The site considered here, on a DOD-type homing endonuclease domain-containing protein from Armatimonadota, posed a problem of mixed chemistry. Its helical face set aliphatic and aromatic side chains beside an aspartate and a glutamine, while the adjoining loop and strands placed an arginine among largely nonpolar residues. An antibody Fv had to cover the oily surface without stripping water from charged groups and leaving them unpaired.

Target sequence: MGNPKLTGILTVTPGRNVIEGLESYFAANGCVRIADSARRNAEGQKYKKGYEVRLVAASLDELFDIQGLLVEAGLSFGRPYVKARRIVQPIYGRDNVKRFLELMGESLDI

Starting Fv sequence: VH: QVQLVQSGAEVKKPGASVKVSCKAFGYTFTDYSIHWVRQAPGQGLEWVGWIIPELDLTNYAQKFQGRVTMTRDTSISTAYMELSRLRSDDTAVYYCARAELFSWDLDIWGQGTMVTVSS VL: DIQMTQSPSSVSASVGDRVTIACRASESVQGYLNWYQQRPGKAPQLLIYAASSLQSGVPSRFSGSGSGTDFTLTINSLQPEDFATYYCQQSIFGYATFGGGTKLEIK

The predicted pose of the binder on its target:
Amino acid sequence: MGNPKLTGILTVTPGRNVIEGLESYFAANGCVRIADSARRNAEGQKYKKGYEVRLVAASLDELFDIQGLLVEAGLSFGRPYVKARRIVQPIYGRDNVKRFLELMGESLDI
Amino acid sequence: QVQLVQSGAEVKKPGASVKVSCKAFGYTFTDYSIHWVRQAPGQGLEWVGWIIPELDLTNYAQKFQGRVTMTRDTSISTAYMELSRLRSDDTAVYYCARAELFSWDLDIWGQGTMVTVSS
Amino acid sequence: DIQMTQSPSSVSASVGDRVTIACRASESVQGYLNWYQQRPGKAPQLLIYAASSLQSGVPSRFSGSGSGTDFTLTINSLQPEDFATYYCQQSIFGYATFGGGTKLEIK
């Protein structure tokens, strides 16, 4: 999956329906993993956790809907995977995660 | 050795159905997806659809909606593709191919199954 | 509906030549583009995934580049065994689409 794109020229606020759609999925079963900077500094390359937002799809239709909303929001996303028999749509990378959380009305401490 | 082995060639009449099997060896069948791709004589590759065996989830190319069914039997590590209401332009080699779940990087291919539809 | 256009449809080249094959998507596929080699009478084989990553066992004379809509496959120092048809394939989630193929003939 590609790197997050910071496109100041094309950075537009997604439509209200896009934000509300993503909020619904995030609120239902979403979670956020944020890199622990103290552990990253102490453990170096042995510390393997990165920034990730996880959205859960209950069906392929939901998965495709999530991906469409992410495209309209200008967010890159990772390859879906299966965990505990659920479909997970990840969003990887500090910039992508920060942007996603900003769209959800949350702030990420720098 | 990782491989996919397909059932043998089929000759069918228009209007019939065909079911092609694809048996997986050398890896955990439910850890991967199975795609089906066909190639008419002298033509290019055409994606038909895929199945995620672990979840029994399928997605088909629009062209084949309503005529194709993809199934699996996880107890024997085998995927199936059934194509109904055959017509002469369904004549092709049908390949199964493996990819990681939710991926289209088709890293292992079966040997292909020739399906001939003729009156 | 993403359309994949390959060019040229065929190319003749000599052993040792550098050959470049182009693939264009009708919409951005980001980096989700693969290349396959198909020798006559054989199943296709994955060469390149994610636009530029070589599949295990593929010789280093093969390379891929590009992103968005424009991609290339390059074969440096063409060998006799490279006589085959090459296909690009977009892999954005939901479905796959192959290009029409490029037949490489050894002169």
């Amino acid at each position: 999956m590609g790197n997050p794109k910071l496109t100041g020229i094309l950075t537009v606020t997604p439509g209200r329906n896009v934000i509300e759609g993503l909020e619904s999925y995030f609120a239902a079963n979403g979670c956020v993993r944020i890199a622990d900077s103290a552990r990253r500094n102490a453990e170096g390359q042995k510390y393997k956790k990165g920034y990730e937002v996880r959205l859960v799809a209950a069906s392929l239709d939901e998965l495709f809907d999530i991906q469409g909303l992410l495209v309209e929001a200008g967010l890159s996303f990772g390859r879906p995977y299966v965990k505990a028999r659920r479909i997970v749509q990840p969003i990887y990378g500090r910039d992508n995660v920060k942007r996603f959380l900003e769209l959800m009305g949350e702030s990420l401490d720098i | 050795q990782v491989q996919l082995v397909q059932s043998g060639a089929e000759v069918k009449k228009p209007g019939a159905s065909v079911k092609v099997s694809c048996k997986a060896f050398g890896y955990t069948f439910t850890d991967y997806s199975i795609h089906w791709v066909r190639q008419a004589p002298g033509q290019g590759l055409e994606w038909v659809g895929w199945i995620i065996p672990e979840l029994d989830l399928t997605n088909y190319a629009q062209k084949f909606q309503g005529r194709v069914t993809m199934t699996r039997d996880t107890s024997i590590s085998t995927a199936y593709m059934e194509l109904s209401r055959l017509r002469s332009d369904d004549t092709a080699v049908y390949y199964c191919a493996r990819a990681e779940l939710f991926s289209w990087d088709l890293d292992i291919w079966g040997q292909g199954t020739m399906v001939t539809v003729s009156s | 509906d993403i359309q994949m256009t390959q060019s040229p449809s065929s190319v003749s080249a000599s052993v040792g030549d550098r050959v470049t094959i182009a693939c264009r998507a009708s919409e951005s596929v980001q980096g989700y583009l693969n290349w396959y080699q198909q020798r006559p009478g054989k199943a296709p084989q994955l060469l390149i995934y994610a636009a530029s990553s070589l599949q295990s066992g593929v010789p280093s004379r093969f390379s891929g580049s590009g992103s968005g809509t424009d991609f290339t496959l390059t074969i440096n120092s063409l060998q006799p065994e490279d006589f085959a048809t090459y296909y690009c394939q977009q892999s954005i989630f939901g479905y796959a689409t192959f290009g029409g193929g490029t037949k490489l003939e050894i002169k």

Every structure and outcome below came from computation, and no binding was tested by experiment. Binder residues carry H: or L: for the heavy or light chain, target residues have no prefix, and numbering is sequential along each chain.

In the starting model, H:F102 of CDR-H3 lay against L63, P80, Y81, V82 and I87, while H:E100 and H:D105 formed salt bridges with R79. In CDR-H2, H:W50 and H:L57 covered L60, H:L55 met R85, and H:N59 met F64. L:F93 of CDR-L3 rested on the helical residues L63, F64 and Q67.

## Variant 1: L:F93L

L:F93L was predicted to be neutral. The smaller leucine kept Q67 but gave up L63 and F64 as the pose shifted, suggesting that the ring was dispensable here.

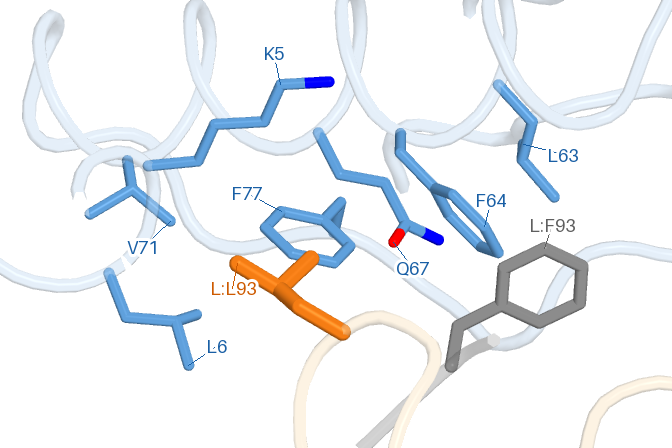
L:F93L near L63, F64 and Q67, with the old side chain gray, the new one orange and target residues blue. Dashes in these pictures mark polar contacts in a single prediction; the text follows the consensus of the predictions, so the two can differ.

## Variant 2: L:Y32W/L:F93L

Predicted binding was essentially unchanged by L:Y32W/L:F93L. In CDR-L1, the tyrosine had only grazed F77, whereas tryptophan lay along F77, G78 and R79; L:L93 again kept only Q67. Wider coverage of the target loop brought no evident gain, and the starting design was retained.

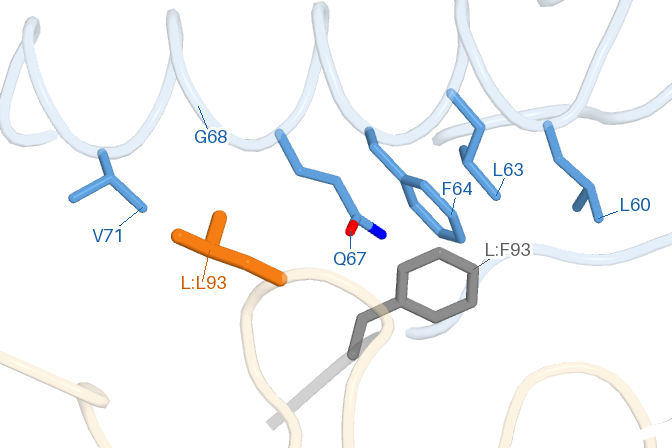
The L:F93L mutation beside L63, F64, Q67 and V71.

## Variant 3: L:Y32I

L:Y32I was predicted to bind better and became the best design so far. Isoleucine made no lasting contact, abandoning even the light touch on F77. Elsewhere, H:L101 gained a backbone hydrogen bond to R79, and H:F102 lost V82. The benefit may therefore have been indirect, with the smaller side chain letting CDR-H3 settle differently.

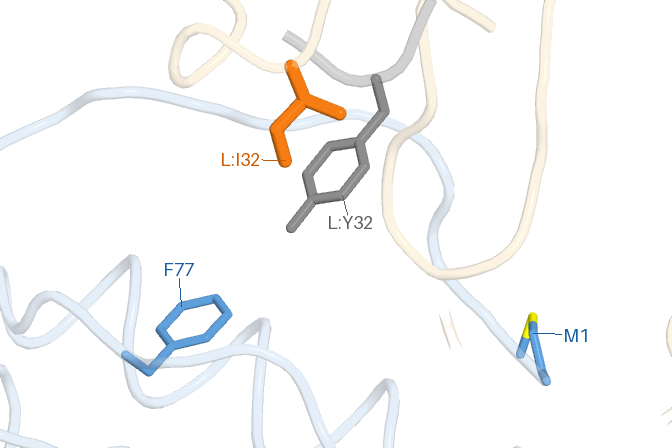
L:Y32I with target residues M1 and F77.

## Variant 4: H:S103D/L:F93L

The pair H:S103D/L:F93L was predicted to be deleterious. Aspartate lay against R79 as serine had, without forming a salt bridge. L:F93 had by now been contacting L6, Q67 and G68, of which leucine kept Q67. The pose moved, and V82 passed from H:L101 to H:F102. Another carboxylate in an already acidic loop may have been costly, although it was not tested alone.

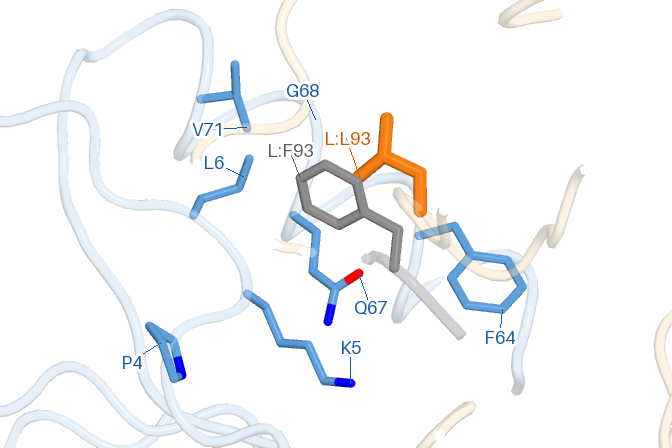
L:F93L among L6, F64, Q67 and G68.

## Variant 5: H:E54D/H:S103T

With H:E54D/H:S103T, the Fv was predicted to bind far worse. Previously, H:E54 in CDR-H2 had made a backbone hydrogen bond to R85, and H:S103 had rested on R79. The variant could not be placed reliably, so contacts did not reveal whether the shorter acid, the branched threonine or both were responsible.

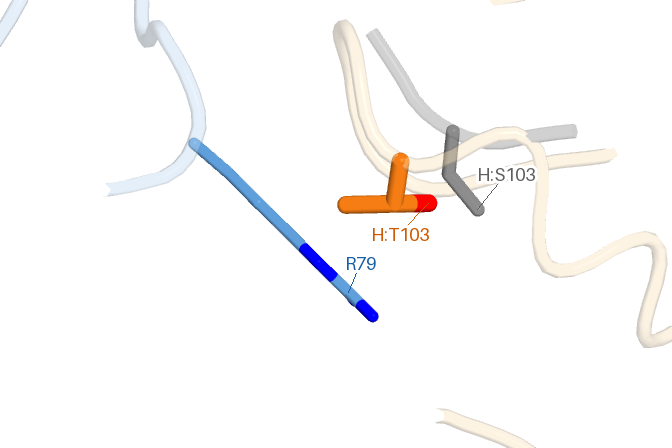
H:S103T and target residue R79.

## Variant 6: H:L101K/L:F93L

H:L101K/L:F93L was predicted to be neutral. H:L101 had contacted V82 and bonded to R79, whereas lysine merely brushed R79 and P80, and L:L93 retained only Q67. New contacts of H:L57 with I87 and H:F102 with V82 may have offset these losses.

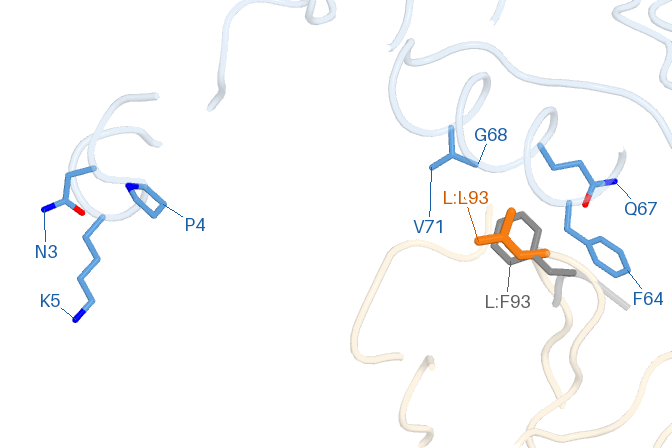
L:F93L near F64, Q67, G68 and V71.

## Variant 7: H:E100D

The single mutation H:E100D was predicted to be strongly deleterious. Glutamate had formed a salt bridge with R79, and with aspartate no dependable complex emerged. Because the charge was preserved and the side chain shortened by one methylene, reach to the arginine probably mattered.

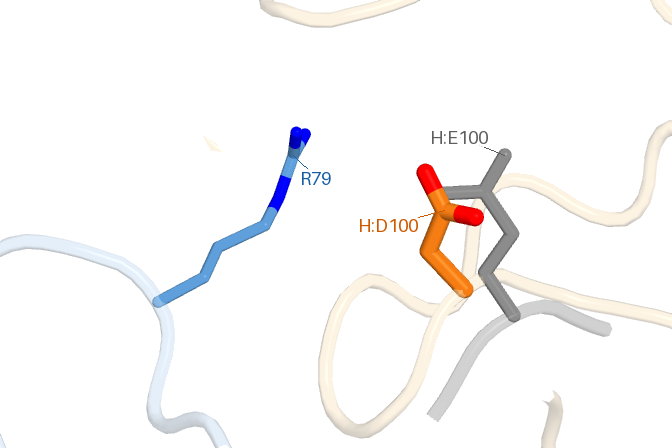
H:E100D and target residue R79.

## Variant 8: H:L101Y/L:E27Y

The H:L101Y/L:E27Y variant was predicted to bind worse. H:Y101 kept V82 but lost the backbone bond to R79, and L:Y27 lost the glutamate's marginal contact with L6. Gains elsewhere did not compensate, although they included a salt bridge from H:E54 to R85 and contacts of H:L55 with I87 and H:F102 with L60.

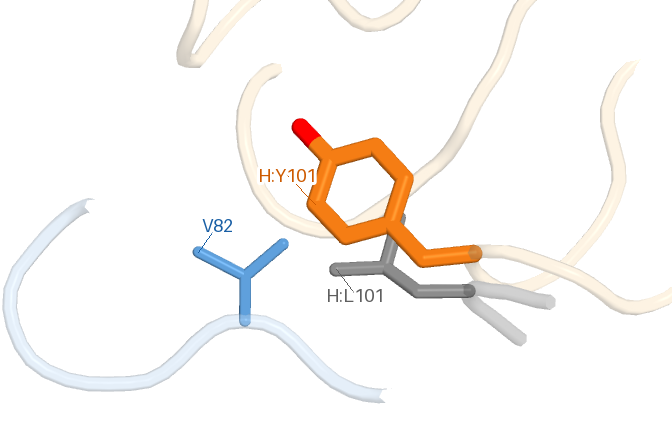
H:L101Y beside V82.

## Variant 9: L:F93G

L:F93G was predicted to be deleterious. Removing the side chain ended its contacts with L6, Q67 and G68, the binder shifted, and H:S103 left R79. Since leucine had been tolerated, this position appeared to need some nonpolar bulk against the helix, though not necessarily a ring.

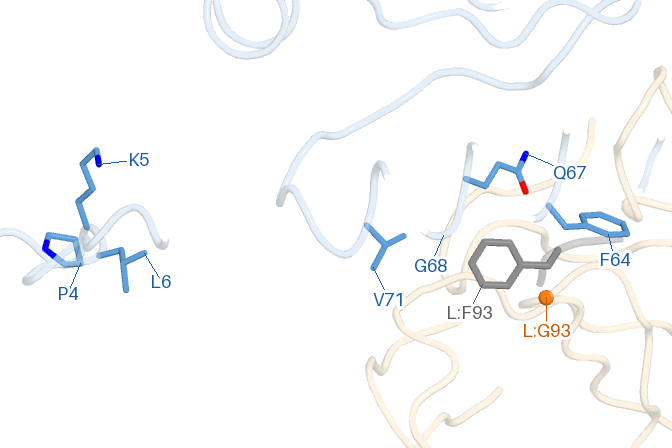
L:F93G with L6, Q67 and G68.

## Variant 10: H:F102M/L:S28V

Far worse binding was predicted for H:F102M/L:S28V, and its placement was uncertain. H:F102 had nestled among L63, P80, Y81 and I87, whereas L:S28 had no persistent partner. Exchanging a flat ring for flexible methionine was thus the likelier cause, although the mutations were not separated.

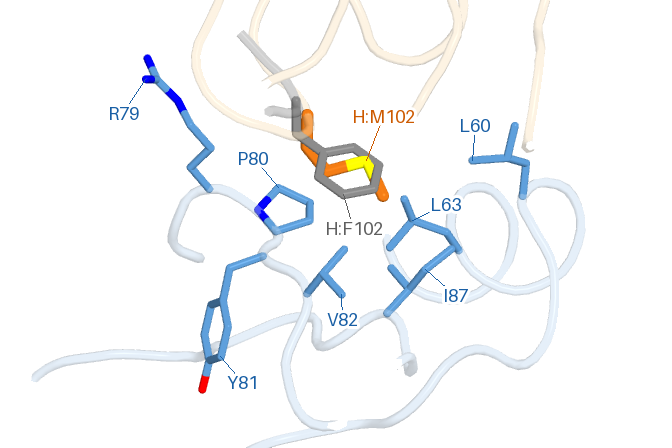
H:F102M with L63, P80, Y81 and I87.

## Variant 11: H:L101Y/H:S103D

H:L101Y/H:S103D was predicted to be severely deleterious. The original residues flanked H:F102 and both engaged R79, with H:L101 also reaching V82. No trustworthy pose remained to inspect, but each mutation had already appeared in a poorer variant, consistent with limited tolerance in this stretch of CDR-H3.

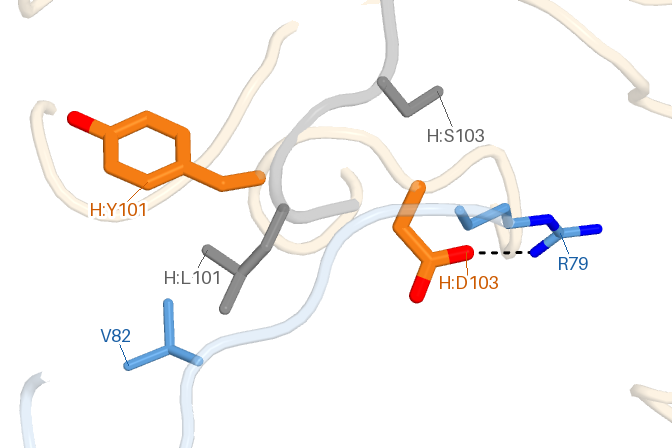
H:L101Y/H:S103D with R79 and V82.

## Variant 12: L:I92L

L:I92L left predicted binding about the same. Isoleucine had only skimmed L6, and its isomer made no stable contact, so there was apparently little to lose.

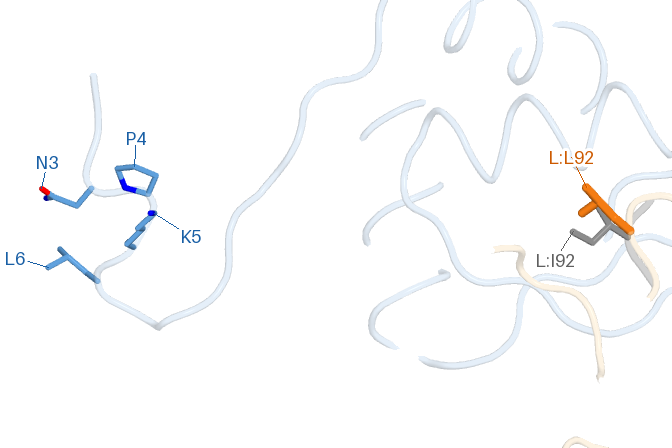
L:I92L near N3, P4, K5 and L6.

## Variant 13: H:F102V/L:F93L

The Fv carrying H:F102V/L:F93L was predicted to bind far worse and yielded no reliable pose. As L:F93L alone had been neutral in the starting design, suspicion fell on valine, which was probably too short to span L63, P80, Y81 and I87 as phenylalanine had.

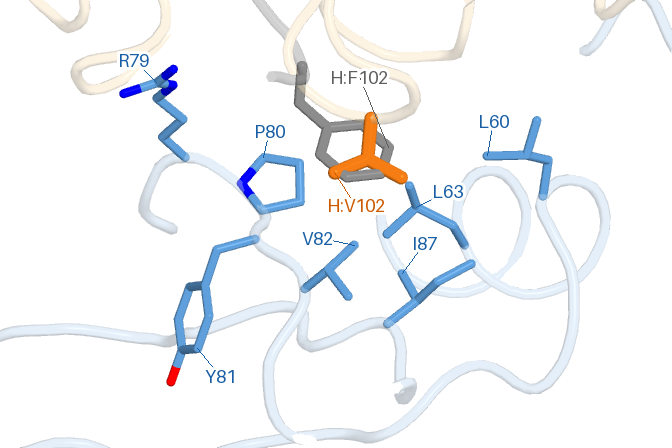
H:F102V with L63, P80, Y81 and I87.

## Variant 14: L:Y95S

L:Y95S was predicted to be deleterious. The tyrosine had made only glancing contact with F64, yet its replacement also cost the bond between H:L101 and R79 and the contact between L:F93 and G68. The ring may have supported the binding loops in a way that serine could not.

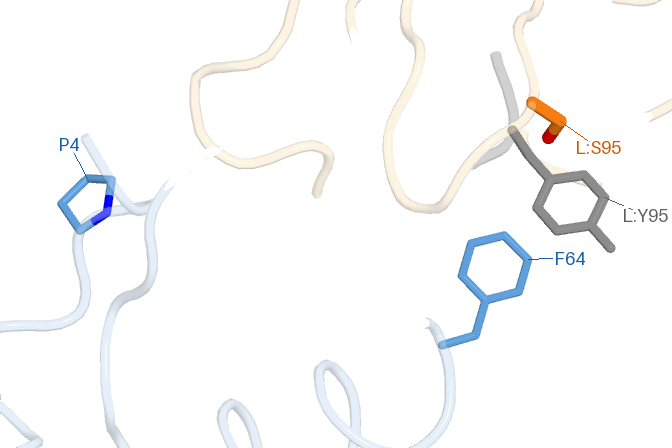
L:Y95S with P4 and F64.

## Variant 15: H:T58A

In CDR-H2, H:T58A was predicted to be neutral. Threonine and alanine both sat at the fringe of L60. H:L55 gained I87, while H:L101 lost its bond to R79 and H:S103 moved off that residue, suggesting that neither interaction was indispensable. The L:Y32I variant remained the best design so far.

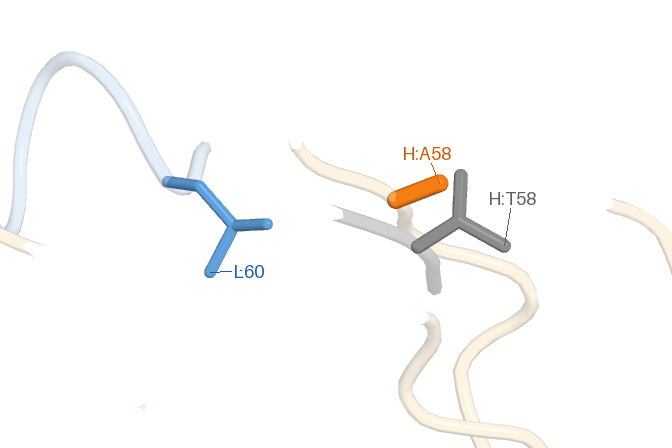
H:T58A beside L60.

## Variant 16: L:G31N/L:G94R

L:G31N/L:G94R was predicted to be beneficial, and both mutations were carried forward. Where glycine had scarcely reached F64, L:R94 lay against the ring and formed a salt bridge with D61. Arginine suits such a patch because its long aliphatic stem ends in a positive charge. The pose shifted, and L:F93 lost G68. Neither L:G31 nor L:N31 engaged the target steadily, making arginine the more plausible contributor, though it was not tested alone.

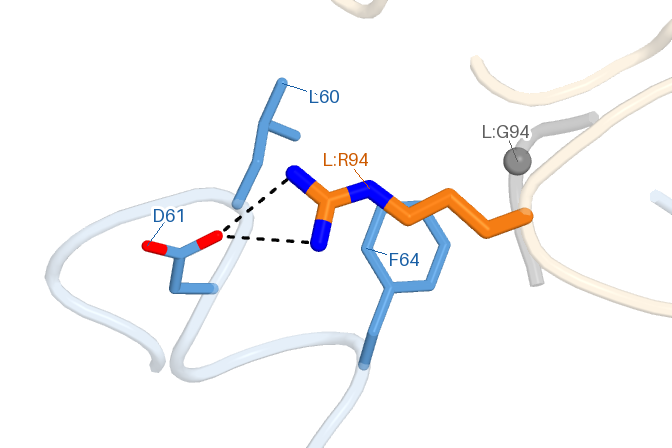
L:G94R with L60, D61 and F64.

## Variant 17: H:W104Y/L:F93L

H:W104Y/L:F93L was predicted to bind better than the best design so far and replaced it. H:Y104 lightly touched F64, where tryptophan had made no steady contact. L:F93 had been resting on L6, whereas leucine met Q67 and V71. In the altered pose, H:N59 gained F64 and L:I92 gained V71, while H:F102 lost R79 and Y81. Closer engagement of the helix may explain the improvement, which could not be assigned to either mutation alone.

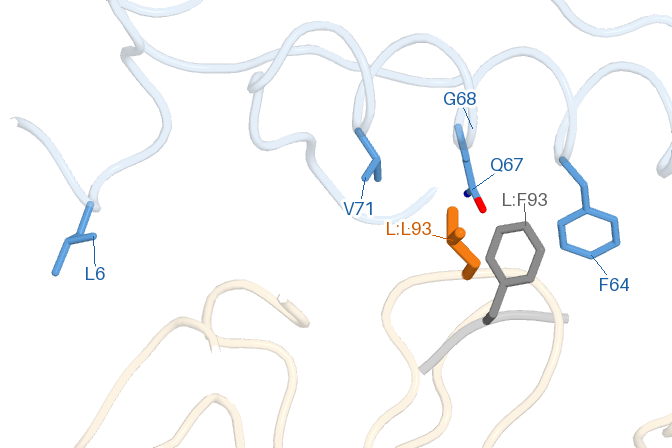
L:F93L among L6, F64, Q67 and V71.

## The resulting interface

Variant 17 was the best design overall, combining H:W104Y with L:G31N/L:Y32I/L:F93L/L:G94R. It was predicted to bind far better than the starting Fv, and its interface was modelled with moderate confidence.

Final Fv sequence: VH: QVQLVQSGAEVKKPGASVKVSCKAFGYTFTDYSIHWVRQAPGQGLEWVGWIIPELDLTNYAQKFQGRVTMTRDTSISTAYMELSRLRSDDTAVYYCARAELFSYDLDIWGQGTMVTVSS VL: DIQMTQSPSSVSASVGDRVTIACRASESVQNILNWYQQRPGKAPQLLIYAASSLQSGVPSRFSGSGSGTDFTLTINSLQPEDFATYYCQQSILRYATFGGGTKLEIK

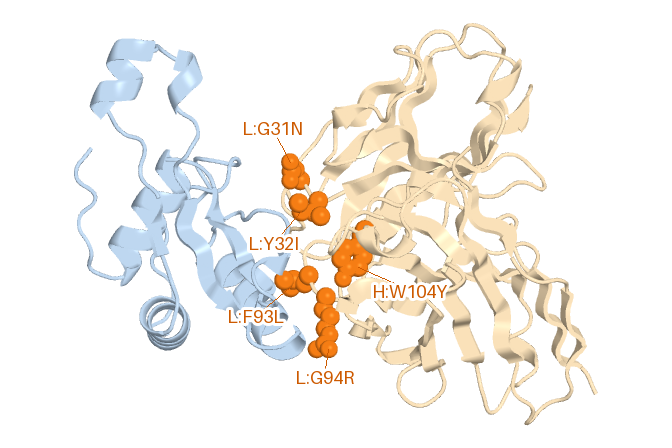
The final complex, with the target pale blue, the binder pale orange and side chains that differ from the start as orange spheres.

The predictions favored a binder that matched the target's charges with long side chains and covered the nonpolar surface between them. In CDR-H3, this meant glutamate at H:100 to reach R79 and phenylalanine at H:102 against L63, P80 and I87, with H:L101 adding a backbone bond to R79. Along the helix, the preferred design placed arginine at L:94 against D61 and F64, nonpolar bulk at L:93 against Q67 and V71, and H:W50 and H:L57 over L60. H:N59 and L:I92 extended that coverage, and L:Q30 bonded to the backbone of L75. At the margins, isoleucine was preferred to tyrosine at L:32, and tyrosine to serine at L:95.

The predictions disfavored shortening H:E100 or removing the side chain at L:93. Less directly, since the evidence came from paired mutations, they argued against methionine or valine at H:102, tyrosine at H:101, and aspartate or threonine at H:103.